Amino acid replacements in a minibinder against Shewanella CcmA

The target was the cell shape determination protein CcmA from Shewanella.

Target sequence: MFRQKQPANPLSFIAQECHLTGKLIFSGDVLIAGHVSGDIKAQGNVTIEPNGTVDGDILCRELMIAGQLAGKARCKKITLHEQGIFEGDAYCENIEILDGGQFLGYRHREPLTKTPSES

Starting binder sequence: MRLTMDEDNYLLDENGEIVAHVAGGILTMPKSLGPTSKQIAQLMEAFKKSREAFVRLFEKILEEAAQ

The two are predicted to dock like this:
């Protein structure tokens, strides 16, 4: 019998030495300390930790960037921390850039649509 | 609390309930379980050494949190 259940309100952690490629789908929150090349769809919040990198697109509830993102982000709010680098397009209602954070690209104010549920 | 890890890397408590799962370098657990981001990184380093090291460290973290 396979165990395919996930706990309620899960948190997934992508380890620092992990290199993942493809489309990743998470039913909860995600902490990214490793490297992802591809797309991430999370029902909860995504945090890119200082050593984490994502090259591709992120769809989530709220996004916190202390590492690096190159691509597109679609969420309610983006917080770009002082070590954070975001290069690309932001589709969000709110963006907060802490002193030292680097946003290289364009912010598009997005009407609230099919972001992951707040429920 | 004693934890066991099955052959699909599900970490189970004594009642057979899922405490965590490791797949493809991804550790998944209930958000409410309590390990900090630093503790989670330590768990993944232990997993790289052995499944037994991972289980023992997880047990220690949960036992310390229960005190």
């Amino acid at each position: 019998m396979f165990r395919q259940k996930q706990p309620a309100n899960p948190l997934s952690f992508i380890a620092q030495e992990c290199h993942l490629t493809g489309k990743l789908i998470f039913s909860g929150d995600v902490l990214i300390a490793g490297h992802v090349s591809g797309d991430i769809k999370a029902q909860g919040n995504v945090t890119i930790e200082p050593n984490g990198t994502v090259d591709g697109d992120i769809l989530c509830r709220e996004l916190m960037i202390a590492g690096q993102l190159a691509g597109k982000a679609r969420c309610k709010k983006i917080t770009l921390h002082e070590q954070g680098i975001f290069e690309g397009d932001a589709y969000c209602e709110n963006i907060e850039i802490l002193d030292g954070g680097q946003f290289l690209g364009y912010r598009h104010r997005e009407p609230l649509t099919k972001t992951p549920s707040e429920s | 609390m004693r934890l066991t890890m099955d052959e699909d890397n599900y970490l189970l408590d004594e009642n057979g309930e899922i405490v965590a799962h490791v797949a493809g370098g991804i550790l998944t657990m209930p958000k409410s379980l309590g390990p900090t981001s630093k503790q989670i990184a330590q768990l993944m380093e232990a997993f790289k050494k052995s499944r037994e090291a991972f289980v023992r460290l997880f047990e220690k973290i949960l036992e310390e949190a229960a005190q």

All structures were modelled, and every effect on binding is a prediction drawn from them, not a measurement.

(1) The first mutant combined Tyr10Trp, Gly24Tyr, Gly25Phe and Ile26Val, and its predicted binding was greatly reduced. In the starting binder, loop residue Gly25 formed a backbone hydrogen bond with target Ala15, and Ile26, on the adjoining strand, lay against target Ser12, Ile14, Leu20 and Phe26. Binder Gly24 grazed target Cys18 and Leu20, while Tyr10 hydrogen-bonded to the backbone of target Arg3. The mutant could not be placed reliably on the target. Aromatic rings in place of the glycines may have crowded or strained the loop, but no replacement was isolated. The starting sequence remained the working design.

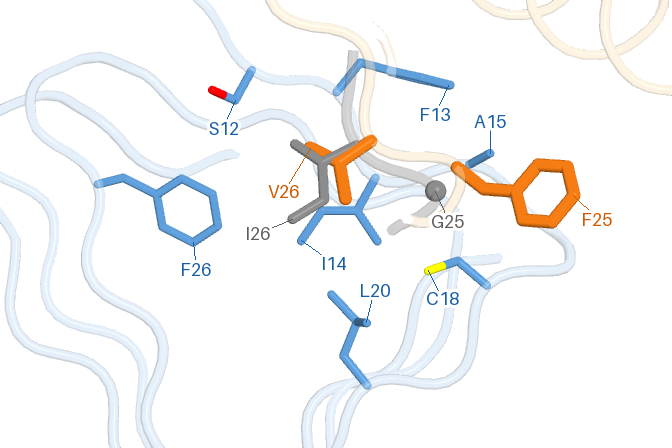
Binder Ile26Val and Gly25Phe with target Ser12, Ile14, Ala15, Leu20 and Phe26; in the close-ups, old side chains are gray, new ones orange and target residues blue. Dashes in these pictures mark polar contacts in a single prediction; the description keeps to bonds found in a majority of the models.

(2) With Ile18Trp and Leu27Tyr, the modelled interaction got weaker. Binder Ile18, in a loop, had only brushed target Arg3 and Lys5, whereas Leu27 paired its backbone with target Phe13, helping to join a binder strand to a target strand. The mutant's binding arrangement was too uncertain to show what either larger side chain did, and neither was kept.

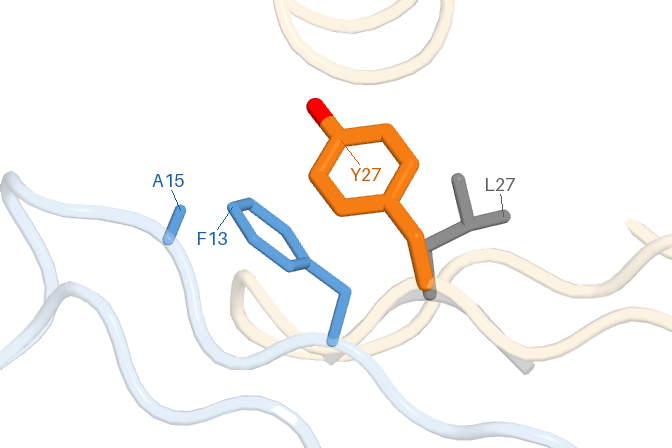
Binder Leu27Tyr with target Phe13 and Ala15.

(3) Asp6Gly left predicted binding essentially unchanged. The replacement removed a salt bridge between the binder's first strand and target Arg3, while binder Ile18 and Thr28 gained contact with target Pro7. Either the salt bridge contributed little, as is common for exposed ion pairs, or the new packing offset its loss. The working design retained Asp6.

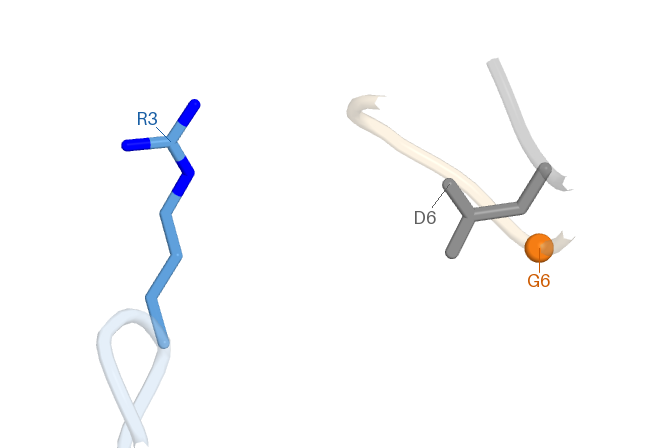
Binder Asp6Gly with target Arg3.

(4) A mutant carrying Leu12Met, Ile18Thr, Ile40Val and Lys48Ile had about the same predicted affinity as the working design. Binder Thr18 gained a hydrogen bond to the backbone of target Lys5 and contact with Pro7, and Val40 met target Phe13 as isoleucine had. However, Met12 lost leucine's contact with target Arg3, and Ile48 gave up a salt bridge to target Glu17. The backbone bond between binder Gly25 and target Ala15 also disappeared. Gains and losses may have cancelled, and the mutant was not carried forward.

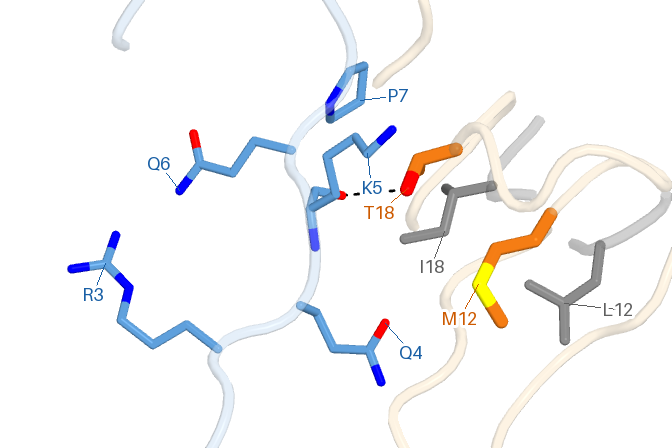
Binder Ile18Thr and Leu12Met with the target segment from Arg3 to Pro7.

(5) Computed binding went down with Leu12Tyr and Lys31Asp. Binder Lys31, in the loop just beyond the pairing strand, had formed a backbone hydrogen bond with target Asn9 and a salt bridge with target Asp29; Leu12 had rested against target Arg3. No dependable complex was obtained for the mutant. Repulsion between the new aspartate and target Asp29 was a plausible cause, although Tyr12 could also have contributed. The working design stayed the same.

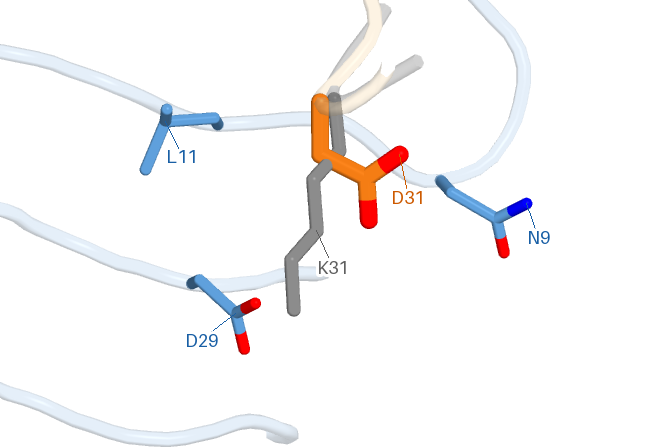
Binder Lys31Asp with target Asn9, Leu11 and Asp29.

(6) Lys31Leu together with Ser37Ala was predicted to diminish binding. Leucine could not reproduce the salt bridge to target Asp29, and alanine lacked the hydroxyl with which Ser37, on the binder's first helix, could hydrogen-bond to target Glu49. These losses were inferred from chemistry alone, because the mutant's position on the target was unresolved. The pair was set aside.

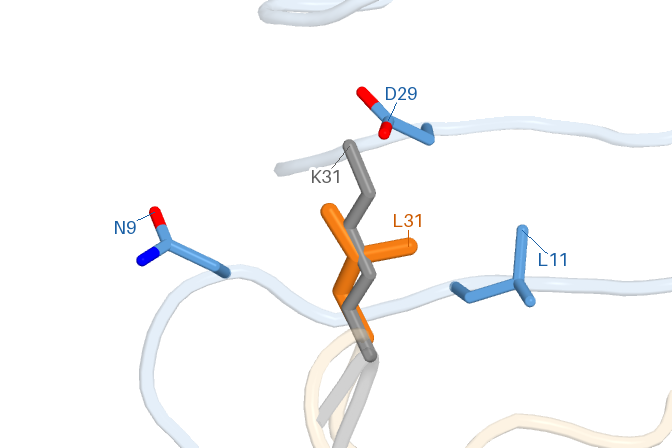
Binder Lys31Leu with target Asn9, Leu11 and Asp29.

(7) The single replacement Met44Phe improved predicted binding. On the binder's first helix, Met44 had touched target Phe13 and Ala15, whereas the new ring retained only the contact with Ala15. Elsewhere, binder Met29 came against target Phe13, and Ile18 and Thr28 against target Pro7, while Ile26 lost its packing with target Ile14 and Lys31 with target Asn9. The benefit may therefore have come from a resettling of the interface more than from the ring's own contacts. This mutant became the working design.

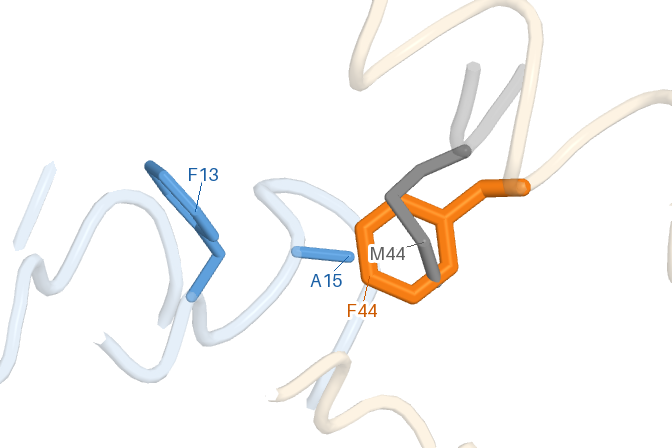
Binder Met44Phe with target Phe13 and Ala15.

(8) When Lys31Leu and Ile40Ala were introduced, predicted affinity was lower. Binder Leu31 kept the backbone bond to target Asn9 and lay against Asn9, Leu11 and Asp29, but the salt bridge was gone. Binder Ala40 still reached target Phe13, although Met29 no longer did. Added contacts from binder Pro35 to target Leu11 and from Ser37 to target Glu49 did not make up the difference. The lost charge pair was a likely cause, though not isolated here, and the mutant was dropped.

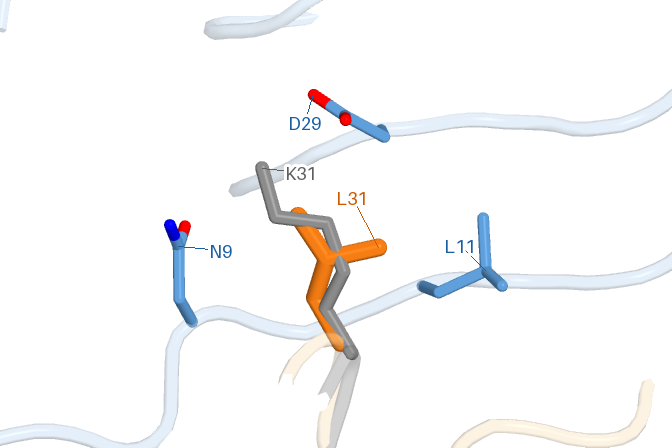
Target Asn9, Leu11 and Asp29 around binder Lys31Leu.

(9) Lys31Leu and Ser37Ala were tested again, now in the presence of Phe44, and the modelled interaction got much weaker. Binder Leu31 held the backbone bond to target Asn9 and touched Asn9 and Leu11, but no longer engaged target Asp29. Binder Ser37 had no persistent contact in this working design, and Ala37 only skimmed target Glu49. That pointed to the loss of lysine as the more probable cause. The working design was left as it was.

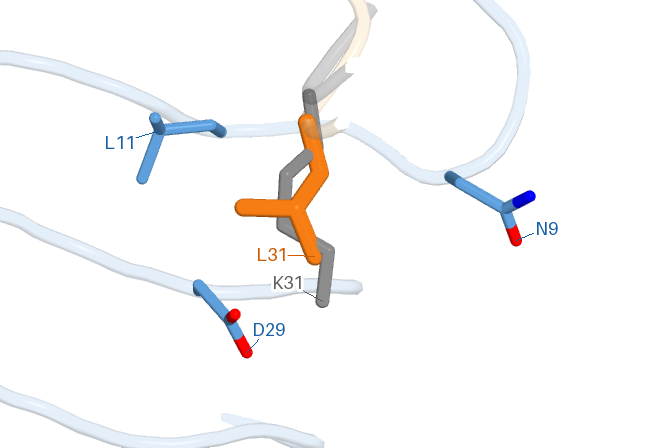
Binder Lys31Leu beside target Asn9, Leu11 and Asp29.

(10) With Ile40Ala and Ala66Ser, predicted binding was about the same. Binder Ala40 maintained contact with target Phe13, while Met29 lost it and Lys31 regained packing against target Asn9. Position 66, on the binder's second helix, made no lasting contact in either form. The apparent tolerance of Ala40 suggested that Lys31Leu had caused the decline in mutant 8. Neither replacement was adopted from this mutant.

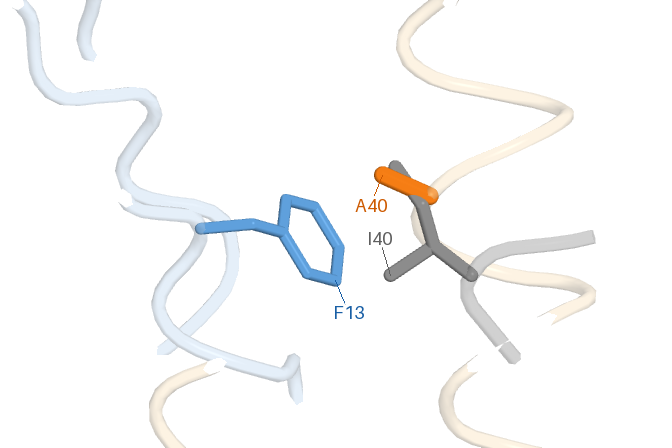
Binder Ile40Ala with target Phe13.

(11) The combination of Ser37Ala, Ile40Ala, Phe44Met and Ala53Glu was predicted to boost binding. The restored binder Met44 reached both Phe13 and Ala15 of the target. Binder Ala40 stayed against target Phe13 and Ala41 joined it, while Ala37 met target Glu49. Contacts from binder Ile18 to target Pro7 and from Met29 to target Phe13 were lost, and Glu53, on the second helix, did not engage the target. Smaller side chains may have let the first helix settle closer around target Phe13, but no single replacement could be credited. All four entered the working design.

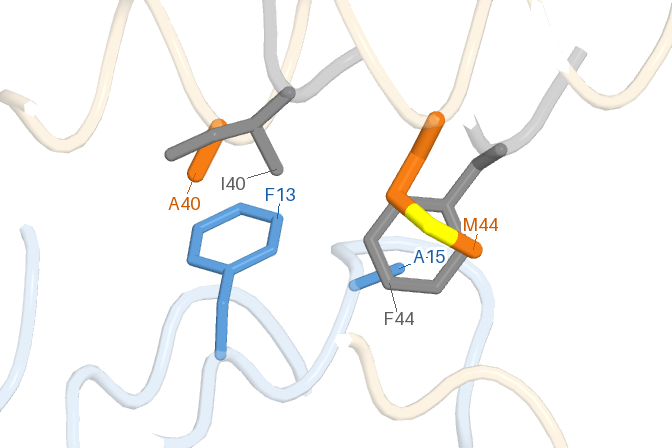
Binder Phe44Met and Ile40Ala with target Phe13 and Ala15.

(12) Arg56Lys made no appreciable difference to computed binding. Neither side chain had a stable contact with the target from this position on the binder's second helix, and the exchange preserved the positive charge. Arg56 was retained.

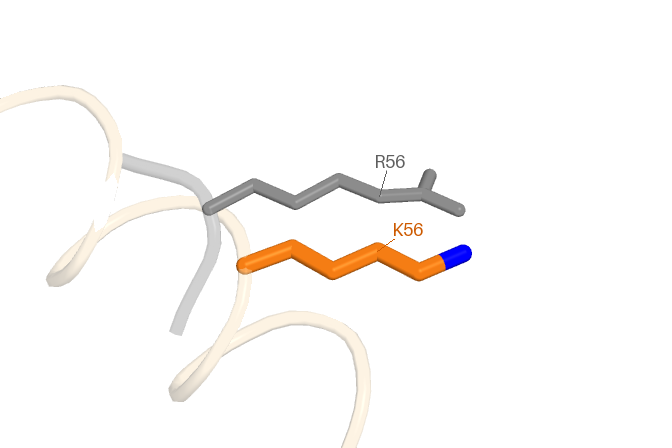
Binder Arg56Lys, with no target residue near enough to be drawn.

(13) Leu27Tyr, made alone, sharply reduced predicted binding. Binder Leu27 had shared a backbone hydrogen bond with target Phe13, and the mutant gave no trustworthy bound structure. Tyrosine offers the same backbone groups, so that bond alone did not explain the result. Its larger, rigid side chain may not have fitted beside the paired strands, or may have disturbed the binder's fold. The same replacement could thus have accounted for the decline in mutant 2, and Leu27 stayed.

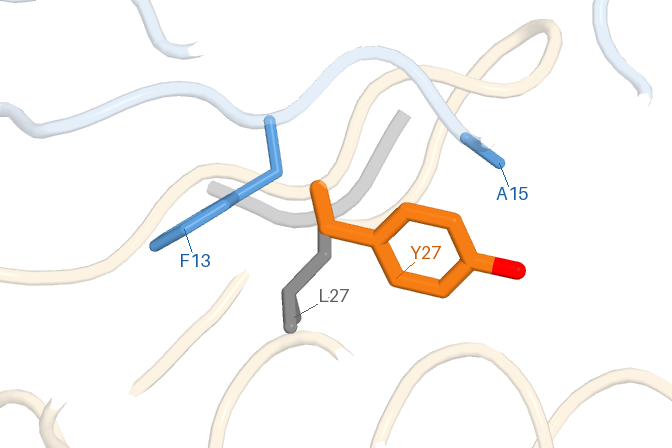
Target Phe13 and Ala15 beside binder Leu27Tyr.

(14) For the mutant with Leu3Ile, Tyr10Phe, Lys31Ser and Ala37Ile, predicted affinity was far lower. Binder Ser31 preserved the backbone bond to target Asn9 but lost lysine's packing and its salt bridge with target Asp29. Binder Ile37 still touched target Glu49, yet Ala41 parted from target Phe13, perhaps because the bulkier residue displaced the helix. Binder Phe10 leaned on target Arg3, and position 3 remained unengaged. The changes at 31 and 37 were both plausible causes, and the whole set was discarded.

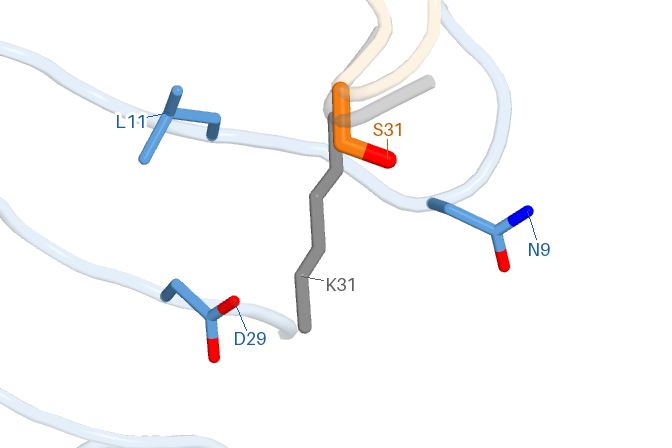
Binder Lys31Ser with target Asn9, Leu11 and Asp29.

(15) Tyr10Trp with Ala41Ile sent computed binding steeply down. Binder Tyr10 had only grazed target Arg3, whereas Trp10 lay along target Lys5 and Gln6. Binder Ile41 touched target Phe13, as alanine had, and Ile18 gained contact with target Pro7. The contacts therefore offered no clear explanation. Crowding of target Phe13 by the branched isoleucine was possible but could not be separated from an effect of the tryptophan. Neither was kept.

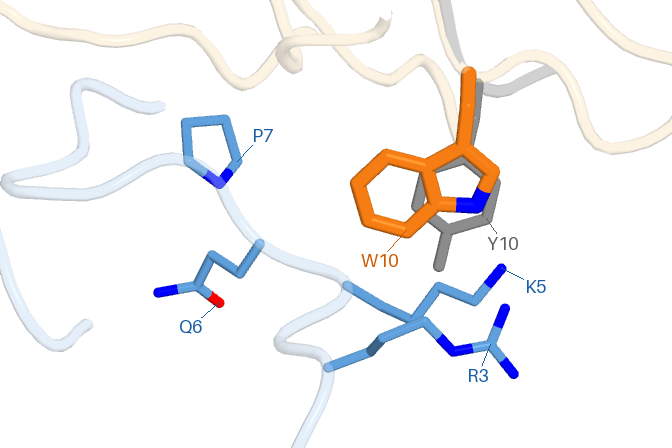
Binder Tyr10Trp with target Arg3, Lys5, Gln6 and Pro7.

(16) With Ala40Val alone, the modelled interaction became much weaker. Binder Val40 still contacted target Phe13, but both Ala41 and Met44 lost their hold on that ring, suggesting that the extra methyl groups propped the helix away. Isoleucine, valine and alanine had seemed interchangeable here in mutants 4 and 10, so the preference for a small residue probably depended on the surrounding helix as it stood after mutant 11. Ala40 remained in the working design.

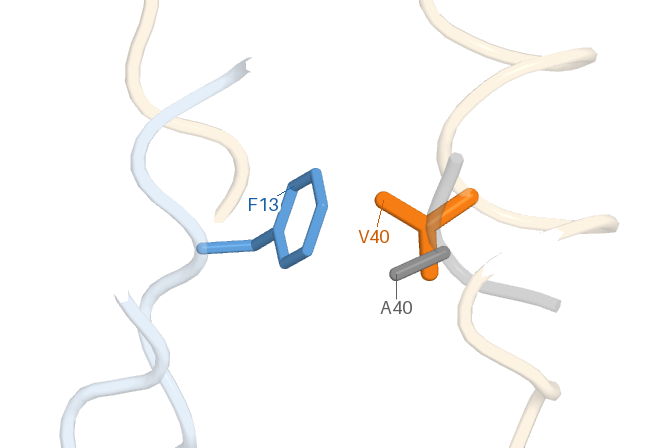
Binder Ala40Val with target Phe13.

(17) Leu27Phe and Lys31Glu were together predicted to diminish binding severely. The original binder residues had made backbone bonds with target Phe13 and Asn9, respectively, and the mutant could not be positioned with any certainty. It put an aromatic ring at 27, as in mutant 13, and an acid in place of the lysine paired with target Asp29, as in mutant 5. Either might have been enough, and the working design was not altered.

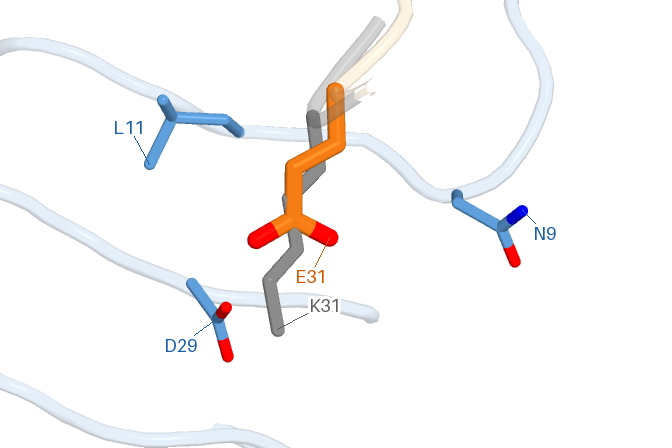
Binder Lys31Glu with target Asn9, Leu11 and Asp29.

(18) Pro35Ile with Gln42Glu gave a much higher predicted affinity. Binder Pro35, in the loop before the first helix, had rested against target Leu11, which Ile35 touched only lightly. Position 42, on that helix, had no consistent target contact as either glutamine or glutamate. The contacts did not explain the gain. Removing proline's backbone constraint may have eased the placement of the helix, but neither replacement was tested alone. Both were carried forward.

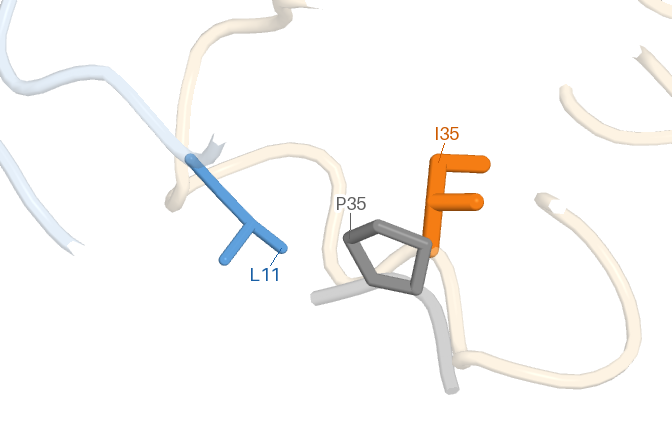
Binder Pro35Ile with target Leu11.

Mutant 18 was the best design overall, with a confidently modelled interface and predicted binding greatly improved over the start. It differed from the starting binder by Pro35Ile, Ser37Ala, Ile40Ala, Gln42Glu and Ala53Glu.

Final binder sequence: MRLTMDEDNYLLDENGEIVAHVAGGILTMPKSLGITAKQAAELMEAFKKSREEFVRLFEKILEEAAQ

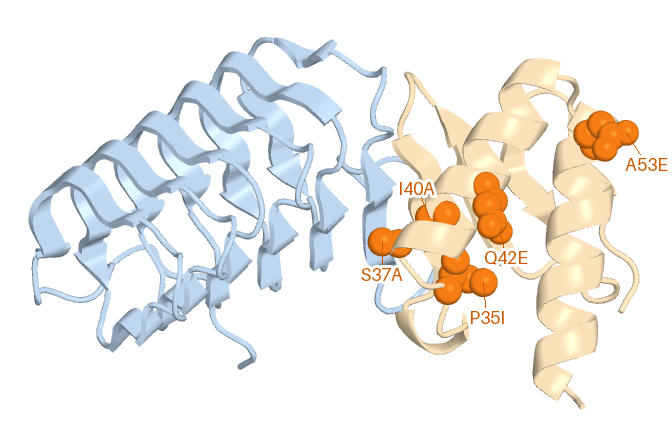
The whole final complex, with the target in pale blue, the binder in pale orange and side chains that differ from the start as orange spheres.

The predictions favored a binder that paired with the target's strand through its backbone, joining binder Gly25, Leu27, Met29 and Lys31 to target Ala15, Phe13, Leu11 and Asn9, respectively. Alongside, binder Ile26 supplied hydrophobic contact with target Leu20, and Thr28 hydrogen-bonded to target Ser12. Binder Ile18, Thr28 and Pro30 gathered around target Pro7, and Tyr10 engaged target Lys5. Leucine was preferred over aromatic residues at binder position 27. At 31, the preference was for a long, positively charged side chain able to reach target Asp29: every mutant lacking this lysine had lower predicted affinity, although each also carried another replacement.

On the binder's first helix, the predictions favored alanines at 37, 40 and 41 together with a flexible methionine at 44, the last three enclosing target Phe13. Phenylalanine at 44 had been beneficial with Ser37 and Ile40 present, so these positions are best chosen together. Ile35 and Glu42 were favored as a pair, for reasons that remained unclear. The salt bridges from binder Asp6 to target Arg3 and from Lys48 to target Glu17 appeared dispensable. The changes to avoid, as predicted, were a ring at 27, an acidic or neutral residue at 31 and added bulk at 40 once that helix face had been trimmed, along with, less certainly, large side chains at 24, 25, 37 and 41.